Notebook: nanobody mutations against a Chloroflexota thioesterase-domain protein

Target, a thioesterase domain-containing protein from a Chloroflexota bacterium (possibly one domain of it): MEQDEKKYLEDTVKDAIVPYWALLGITPDLNTIEKGKVTLLLPMKEELGTRFTDVMHGGAISSLIDAAAATCTSTLKPQDEEWAGWVTTDLNVSYLNAATKDVSAVATSIRAGKTVVYVQVDVFDSDKRFIASGRVTYLILRPR
Starting binder, a nanobody (VHH) of 112 residues: EVQLVESGGGLVQAGGSLRLSCVASGILLRNKGLAWYRQPPGNERDWVATIGIVTALEADSVKGRFTVSRDNAKNTLYLQMNSLEPEDTATYYCWDQIREIWGQGTLVTVSS

Structures and binding outcomes here all come from a structure prediction model; no assay has measured any of them. Residues are numbered sequentially along each chain shown, not by an antibody scheme.

The site on the target combines strand residues (V106, T108, I110, Q120, D122, F124) with a loop (L96, N97) and a turn (D127, K128, R129, F130). It offers greasy and aromatic surface, an acidic residue at D122, and two basic ones at K128 and R129. In the starting binder, most contacts come from CDR2. T50 and L57 lie against the target's F124, I53 and V54 cover Q120, and T55 sits among V106, D122 and F124. I53, V54 and T55 all hydrogen-bond to D122 through their backbones, and T55 adds a side-chain hydrogen bond. The binder's framework W47 rests on K128, while Q97 in CDR3 reaches R129 and F130. Each round mutates the parent, the best design so far.

Round 1. Per the model, T55S probably leaves affinity for the target about where it was. In the parent, CDR2 residue T55 touches the target's V106, D122 and F124 and hydrogen-bonds to D122 through both backbone and side chain. S55 keeps both hydrogen bonds and the V106 contact. Serine is threonine without a methyl group, so the shared hydroxyl probably matters more here than the lost bulk. The parent stays.

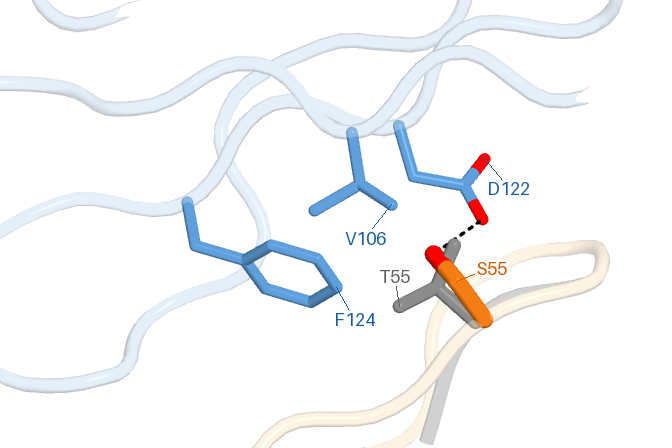
T55S in close-up, with the old side chain gray, the new one orange and the target's V106, D122 and F124 blue. Throughout, dashed lines are the polar contacts of just the one model drawn; only those that persist from model to model count as bonds in the text.

Round 2. The thing to know about T55E, L57D and I98V is that together they are predicted to weaken the interaction with the target severely. The parent's T55 bonds to D122, L57 covers F124, and CDR3 residue I98 lightly meets L96 and N97. With all three changed, the model no longer settles on a reliable placement. A likely factor is charge: E55 would put a second acid beside the target's D122. The trio doesn't show which mutation does the damage. The parent stays.

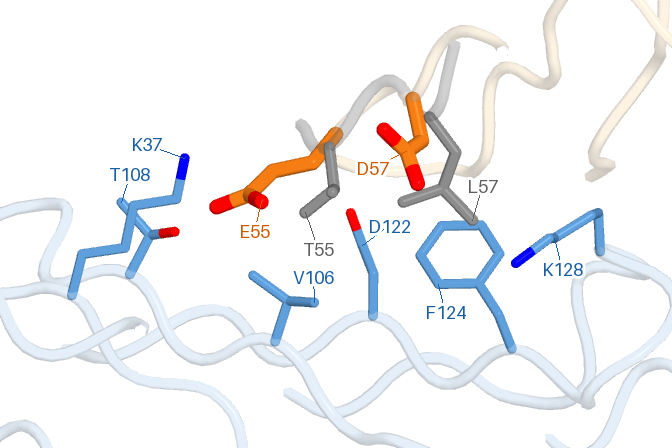
T55E and L57D laid onto the parent's pose, near target residues K37, V106, T108, D122, F124 and K128.

Round 3. With G52N applied, binding to the target is presumably much reduced. G52 is a CDR2 glycine lying close to the target's D122, F124 and F130, with only slight contact. The model finds no dependable pose for N52. This is a single mutation, so the loss belongs to it; the probable reason is size, since glycine has no side chain and asparagine must fit one into a tight place. The parent stays.

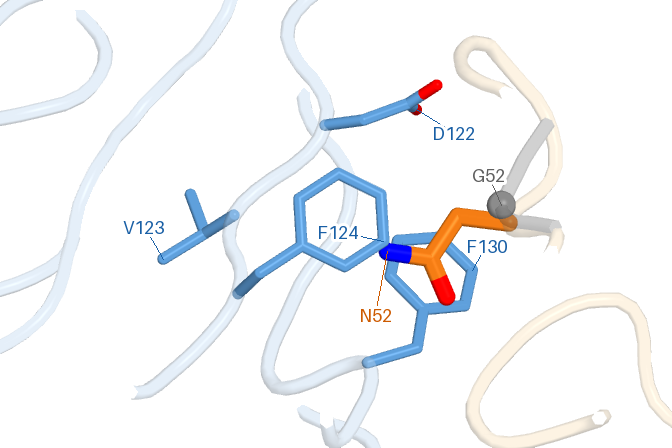
G52N laid onto the parent's pose, with target residues D122, V123, F124 and F130.

Round 4. In terms of binding the target, K32L, G52Q and E100I together presumably make the binder far inferior to the parent. K32, in CDR1, only brushes the target's F130, and E100, in CDR3, has no steady contact. G52 is the close-lying glycine of round 3. The predicted placement is again unreliable. Q52 is bulky, like N52, which makes it a reasonable suspect, but the other two mutations can't be cleared. The parent stays.

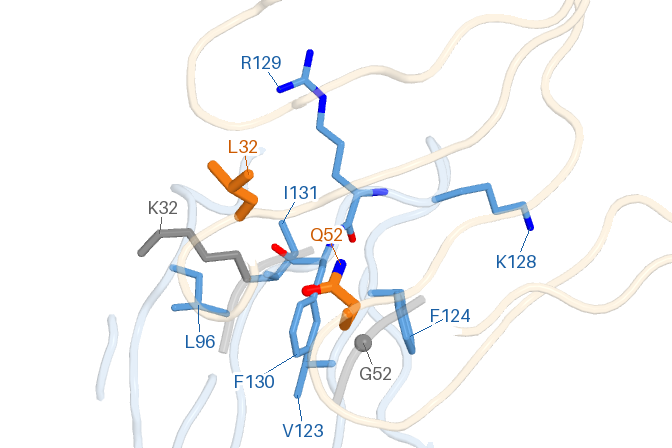
G52Q and K32L laid onto the parent's pose, near target residues L96, V123, F124, K128, R129, F130 and I131.

Round 5. Annotation // R99D // probably a better binder. Position 99 is in CDR3, and neither the old arginine nor the new aspartate makes a steady contact with the target, so the contacts don't explain the gain. The mutation does replace a positive charge with a negative one on a binder facing the target's basic K128 and R129; a longer-range charge effect is possible, but unproven. D99 is carried forward in the new parent.

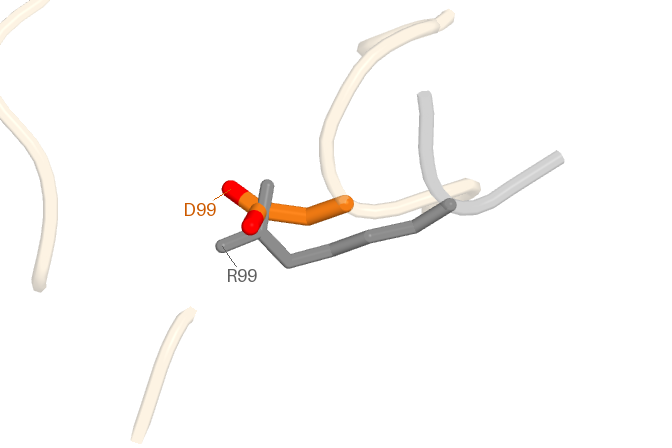
R99D in close-up, with no target residue near enough to be drawn.

Round 6. The I53G variant probably binds about as strongly as the parent. I53, in CDR2, lies against the target's Q120, D122 and F130, and its backbone hydrogen-bonds to D122. G53 gives up the side-chain contacts and keeps the backbone bond. The greasy side chain therefore seems to contribute little, perhaps because two of its three neighbors are polar. The parent stays, with I53 in place.

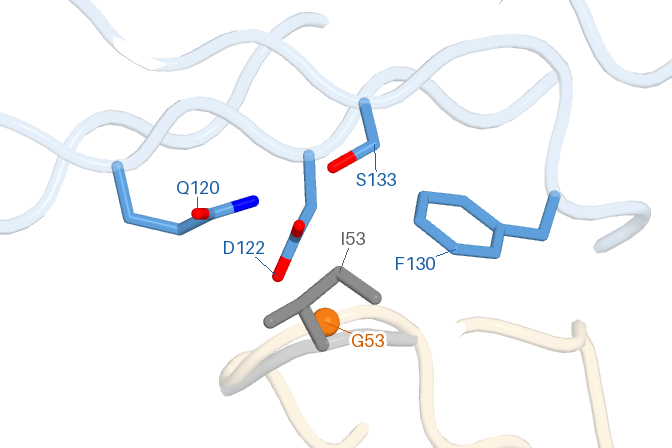
I53G in close-up, with target residues Q120, D122, F130 and S133.

Round 7. Per the model, I51V, G52R and V54A together probably lower affinity for the target by a wide margin. I51 has no steady target contact, G52 sits close to D122, F124 and F130, and V54 covers Q120 while its backbone bonds to D122. No trustworthy pose emerges for the variant. R52 is a long side chain replacing none, so crowding is again the likeliest reading, though A54 also trims a contact residue. The parent stays.

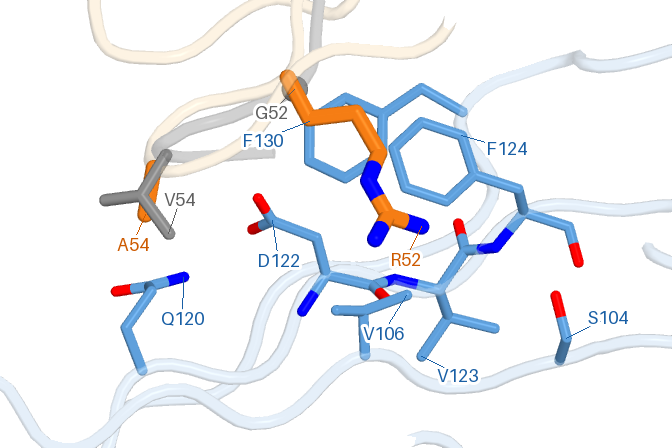
V54A and G52R laid onto the parent's pose, near target residues S104, V106, Q120, D122, V123, F124 and F130.

Round 8. The thing to know about I51R is that it is predicted to leave the interaction with the target essentially alone. I51 is in CDR2 but has no steady contact with the target, and R51 adds only a faint touch on F130. A long, charged side chain is tolerated here, presumably because it has little to collide with and little to hold. The parent stays.

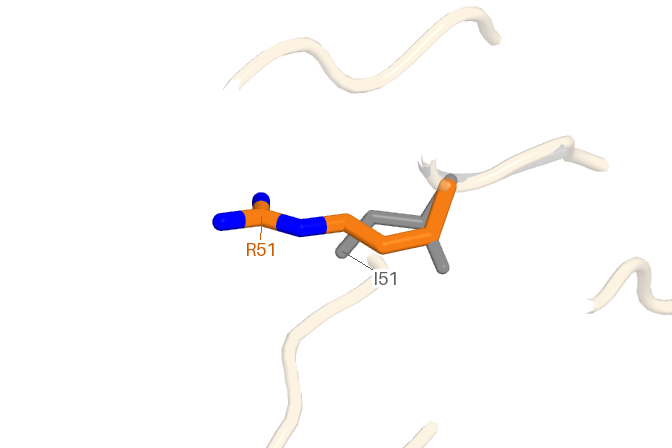
I51R in close-up, with no target residue near enough to be drawn.

Round 9. With K32N, I51P and L57Y applied, binding to the target is presumably far weaker. In the parent, K32 grazes the target's F130, I51 makes no steady contact, and L57 lies on F124 and K128. The model can't place this variant with confidence. Proline is rigid and may disturb CDR2 from position 51, where flexible arginine was harmless, but the three mutations are never separated. The parent stays.

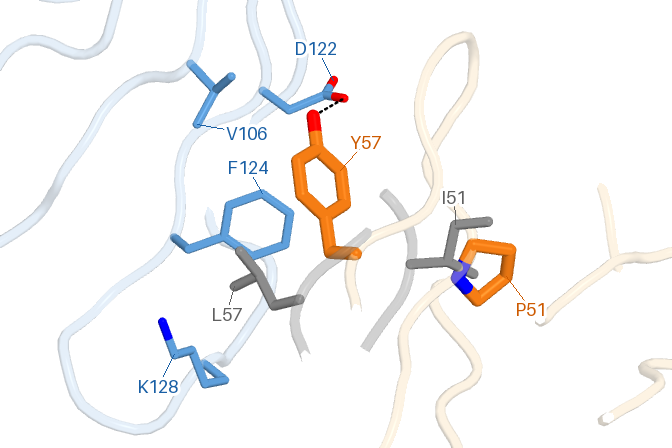
L57Y and I51P in close-up, with target residues V106, D122, F124 and K128.

Round 10. In terms of binding the target, N31G, I53G and I98T together presumably make the binder superior to the parent. G53 again loses the side-chain contacts and keeps its backbone bond to D122. G31 stays near L96 and lightly meets F130, while T98 swaps a firm contact with L96 for light ones with L96 and N97. Elsewhere in CDR3, the side chain of Q97 gains a hydrogen bond to the backbone of K128, and E100 forms a salt bridge with R129, a pairing of opposite charges that may help. I53G was neutral alone in round 6, so the gain probably needs N31G, I98T or the combination. All three are carried forward.

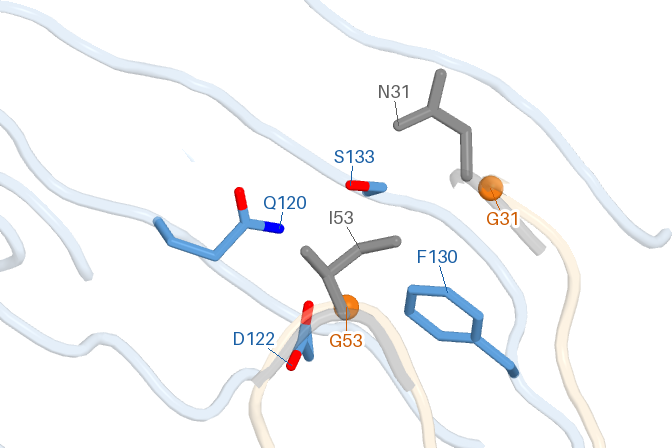
I53G and N31G in close-up, with target residues Q120, D122, F130 and S133.

Round 11. Annotation // G33V, L57Q, Q97M // probably a much worse binder. G33, in CDR1, lies near the target's F130, and L57 covers F124 and K128. The side chain of Q97 hydrogen-bonds to the backbones of K128 and F130. The model loses its confident placement. Methionine can't replace glutamine's hydrogen bonds, which is a plausible cause, but V33 and Q57 may share the blame. The parent stays.

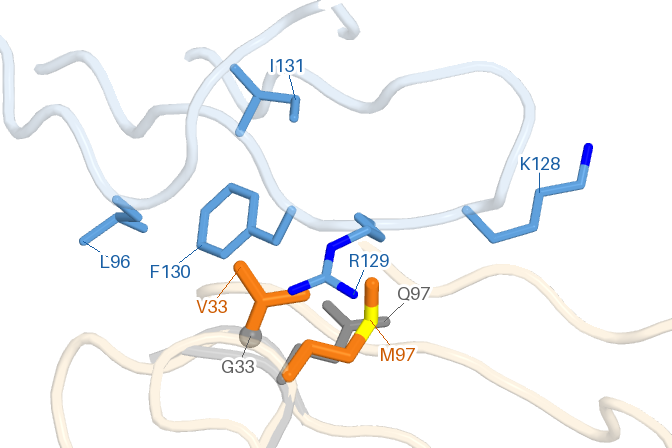
Q97M and G33V laid onto the parent's pose, near target residues L96, K128, R129, F130 and I131.

Round 12. The variant with T55I, L57P and E100A probably binds far less strongly. I55 keeps its neighbors V106, D122 and F124 and its backbone bond to D122, but not the side-chain hydrogen bond, because isoleucine has no hydroxyl. P57 keeps F124 and loses K128, and A100 loses the salt bridge with R129. T50 also leaves F124, and Q97 drops its bond to K128; V54 gains T108. Lost polar contacts probably outweigh that gain, though no single mutation can be blamed. The parent stays.

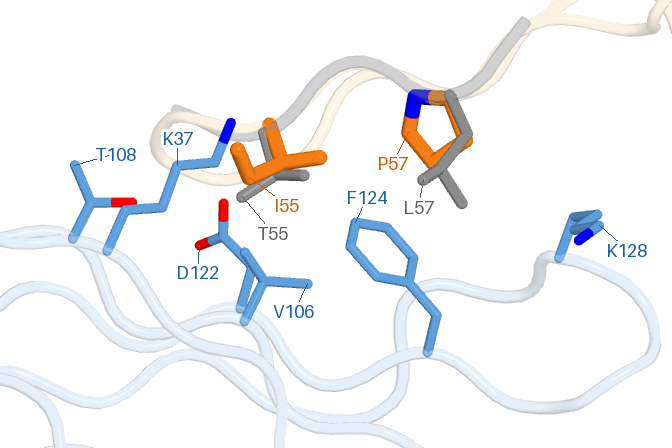
T55I and L57P in close-up, with target residues K37, V106, T108, D122, F124 and K128.

Round 13. Per the model, V54I, A56T and E100D together probably boost affinity for the target. I54 still covers Q120 and bonds to D122 through its backbone, and it now reaches T108 as well. Position 56 has no steady contact before or after. D100 loses the salt bridge with R129, so that bridge isn't essential in this combination. The larger greasy side chain at 54 is the likeliest contributor, but the trio leaves this unsettled. All three are carried forward.

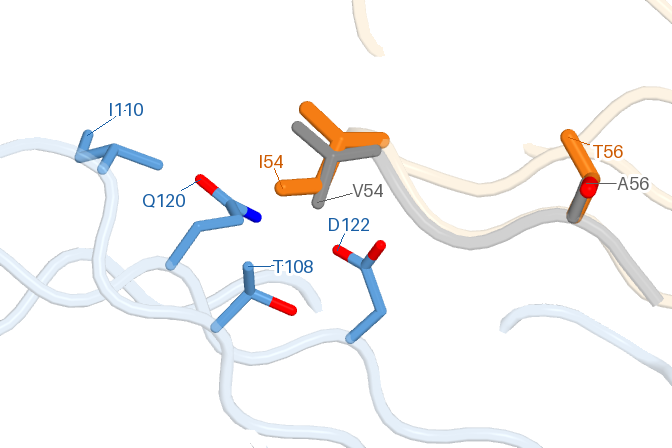
V54I and A56T in close-up, with target residues T108, I110, Q120 and D122.

Round 14. The thing to know about R30K is that it is predicted to leave the interaction with the target about as it was. Position 30, in CDR1, has no steady contact with the target as arginine or as lysine. Both carry a positive charge, so little changes. The parent stays.

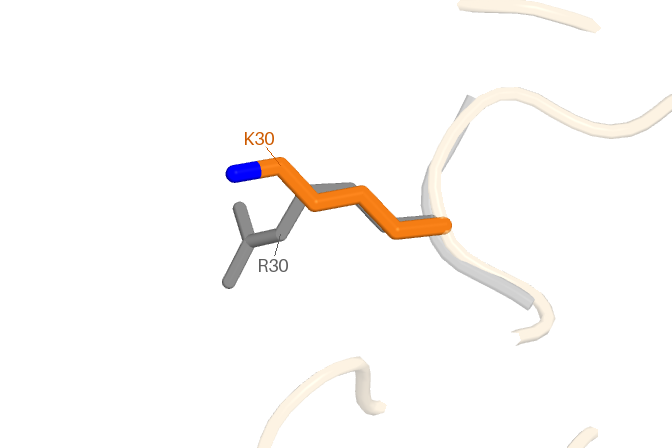
R30K in close-up, with no target residue near enough to be drawn.

Round 15. With G52V, G53H and L57M applied, binding to the target is presumably reduced by a large margin. G52 lies close to D122, F124 and F130, G53 bonds to D122 through its backbone, and L57 covers F124 and K128. The model finds no reliable pose. Two neighboring glycines gain side chains at once, so crowding is the probable trouble, with M57 an unseparated third change. The parent stays.

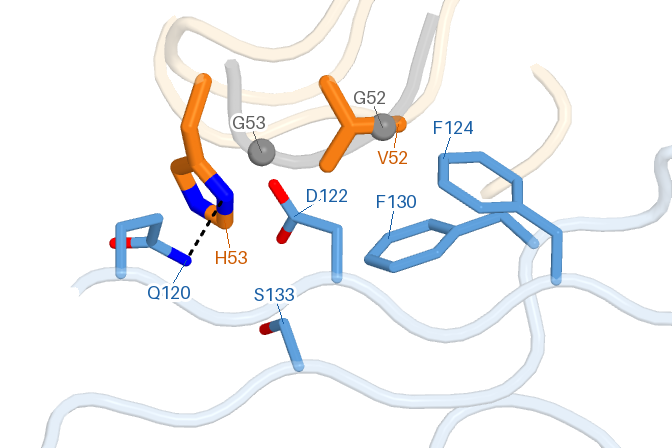
G53H and G52V in close-up, with target residues Q120, D122, F124, F130 and S133.

The best design is therefore the parent from round 13, predicted to bind far better than the starting binder. It carries N31G, I53G, V54I, A56T, I98T, R99D and E100D: EVQLVESGGGLVQAGGSLRLSCVASGILLRGKGLAWYRQPPGNERDWVATIGGITTLEADSVKGRFTVSRDNAKNTLYLQMNSLEPEDTATYYCWDQTDDIWGQGTLVTVSS

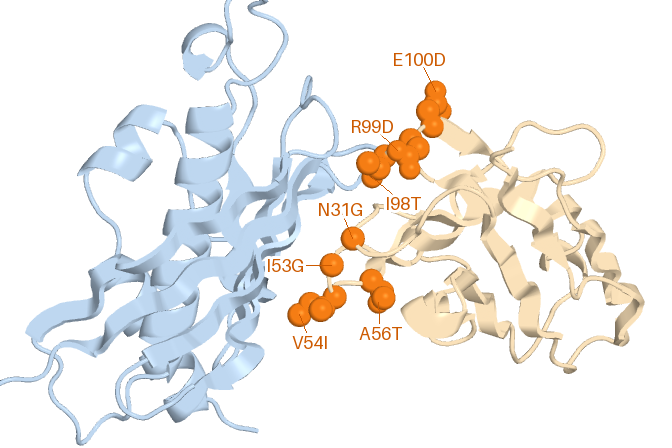
The whole final complex, with the target pale blue, the binder pale orange and the side chains that differ from the start shown as orange spheres.

What this target wants, as far as the predictions go, is a close-fitting CDR2 supported by a polar CDR3. Position 55 favors a small hydroxyl side chain, threonine or serine, to bond with D122; glutamate and isoleucine appear only in combinations that fail. Position 52 favors glycine: asparagine fails alone, and glutamine, arginine and valine fail in company. Position 53 can be glycine, since its backbone makes the bond to D122. Position 54 favors a greasy side chain over Q120, with isoleucine also reaching T108. Leucine at 57 covers F124 and K128, and every combination replacing it does badly, though it is never tested alone. T50 and W47, never varied, complete the contacts with F124 and K128.

In CDR3, the predictions favor keeping glutamine at 97 for its hydrogen bonds to the target's backbone, and aspartate at 99, a gain seen in isolation but not explained by contacts. An acid at 100 suits the better designs, but its salt bridge with R129 is dispensable. The things to avoid are bulk at 52, probably added acid beside D122, and probably the loss of polar groups at 55 and 97.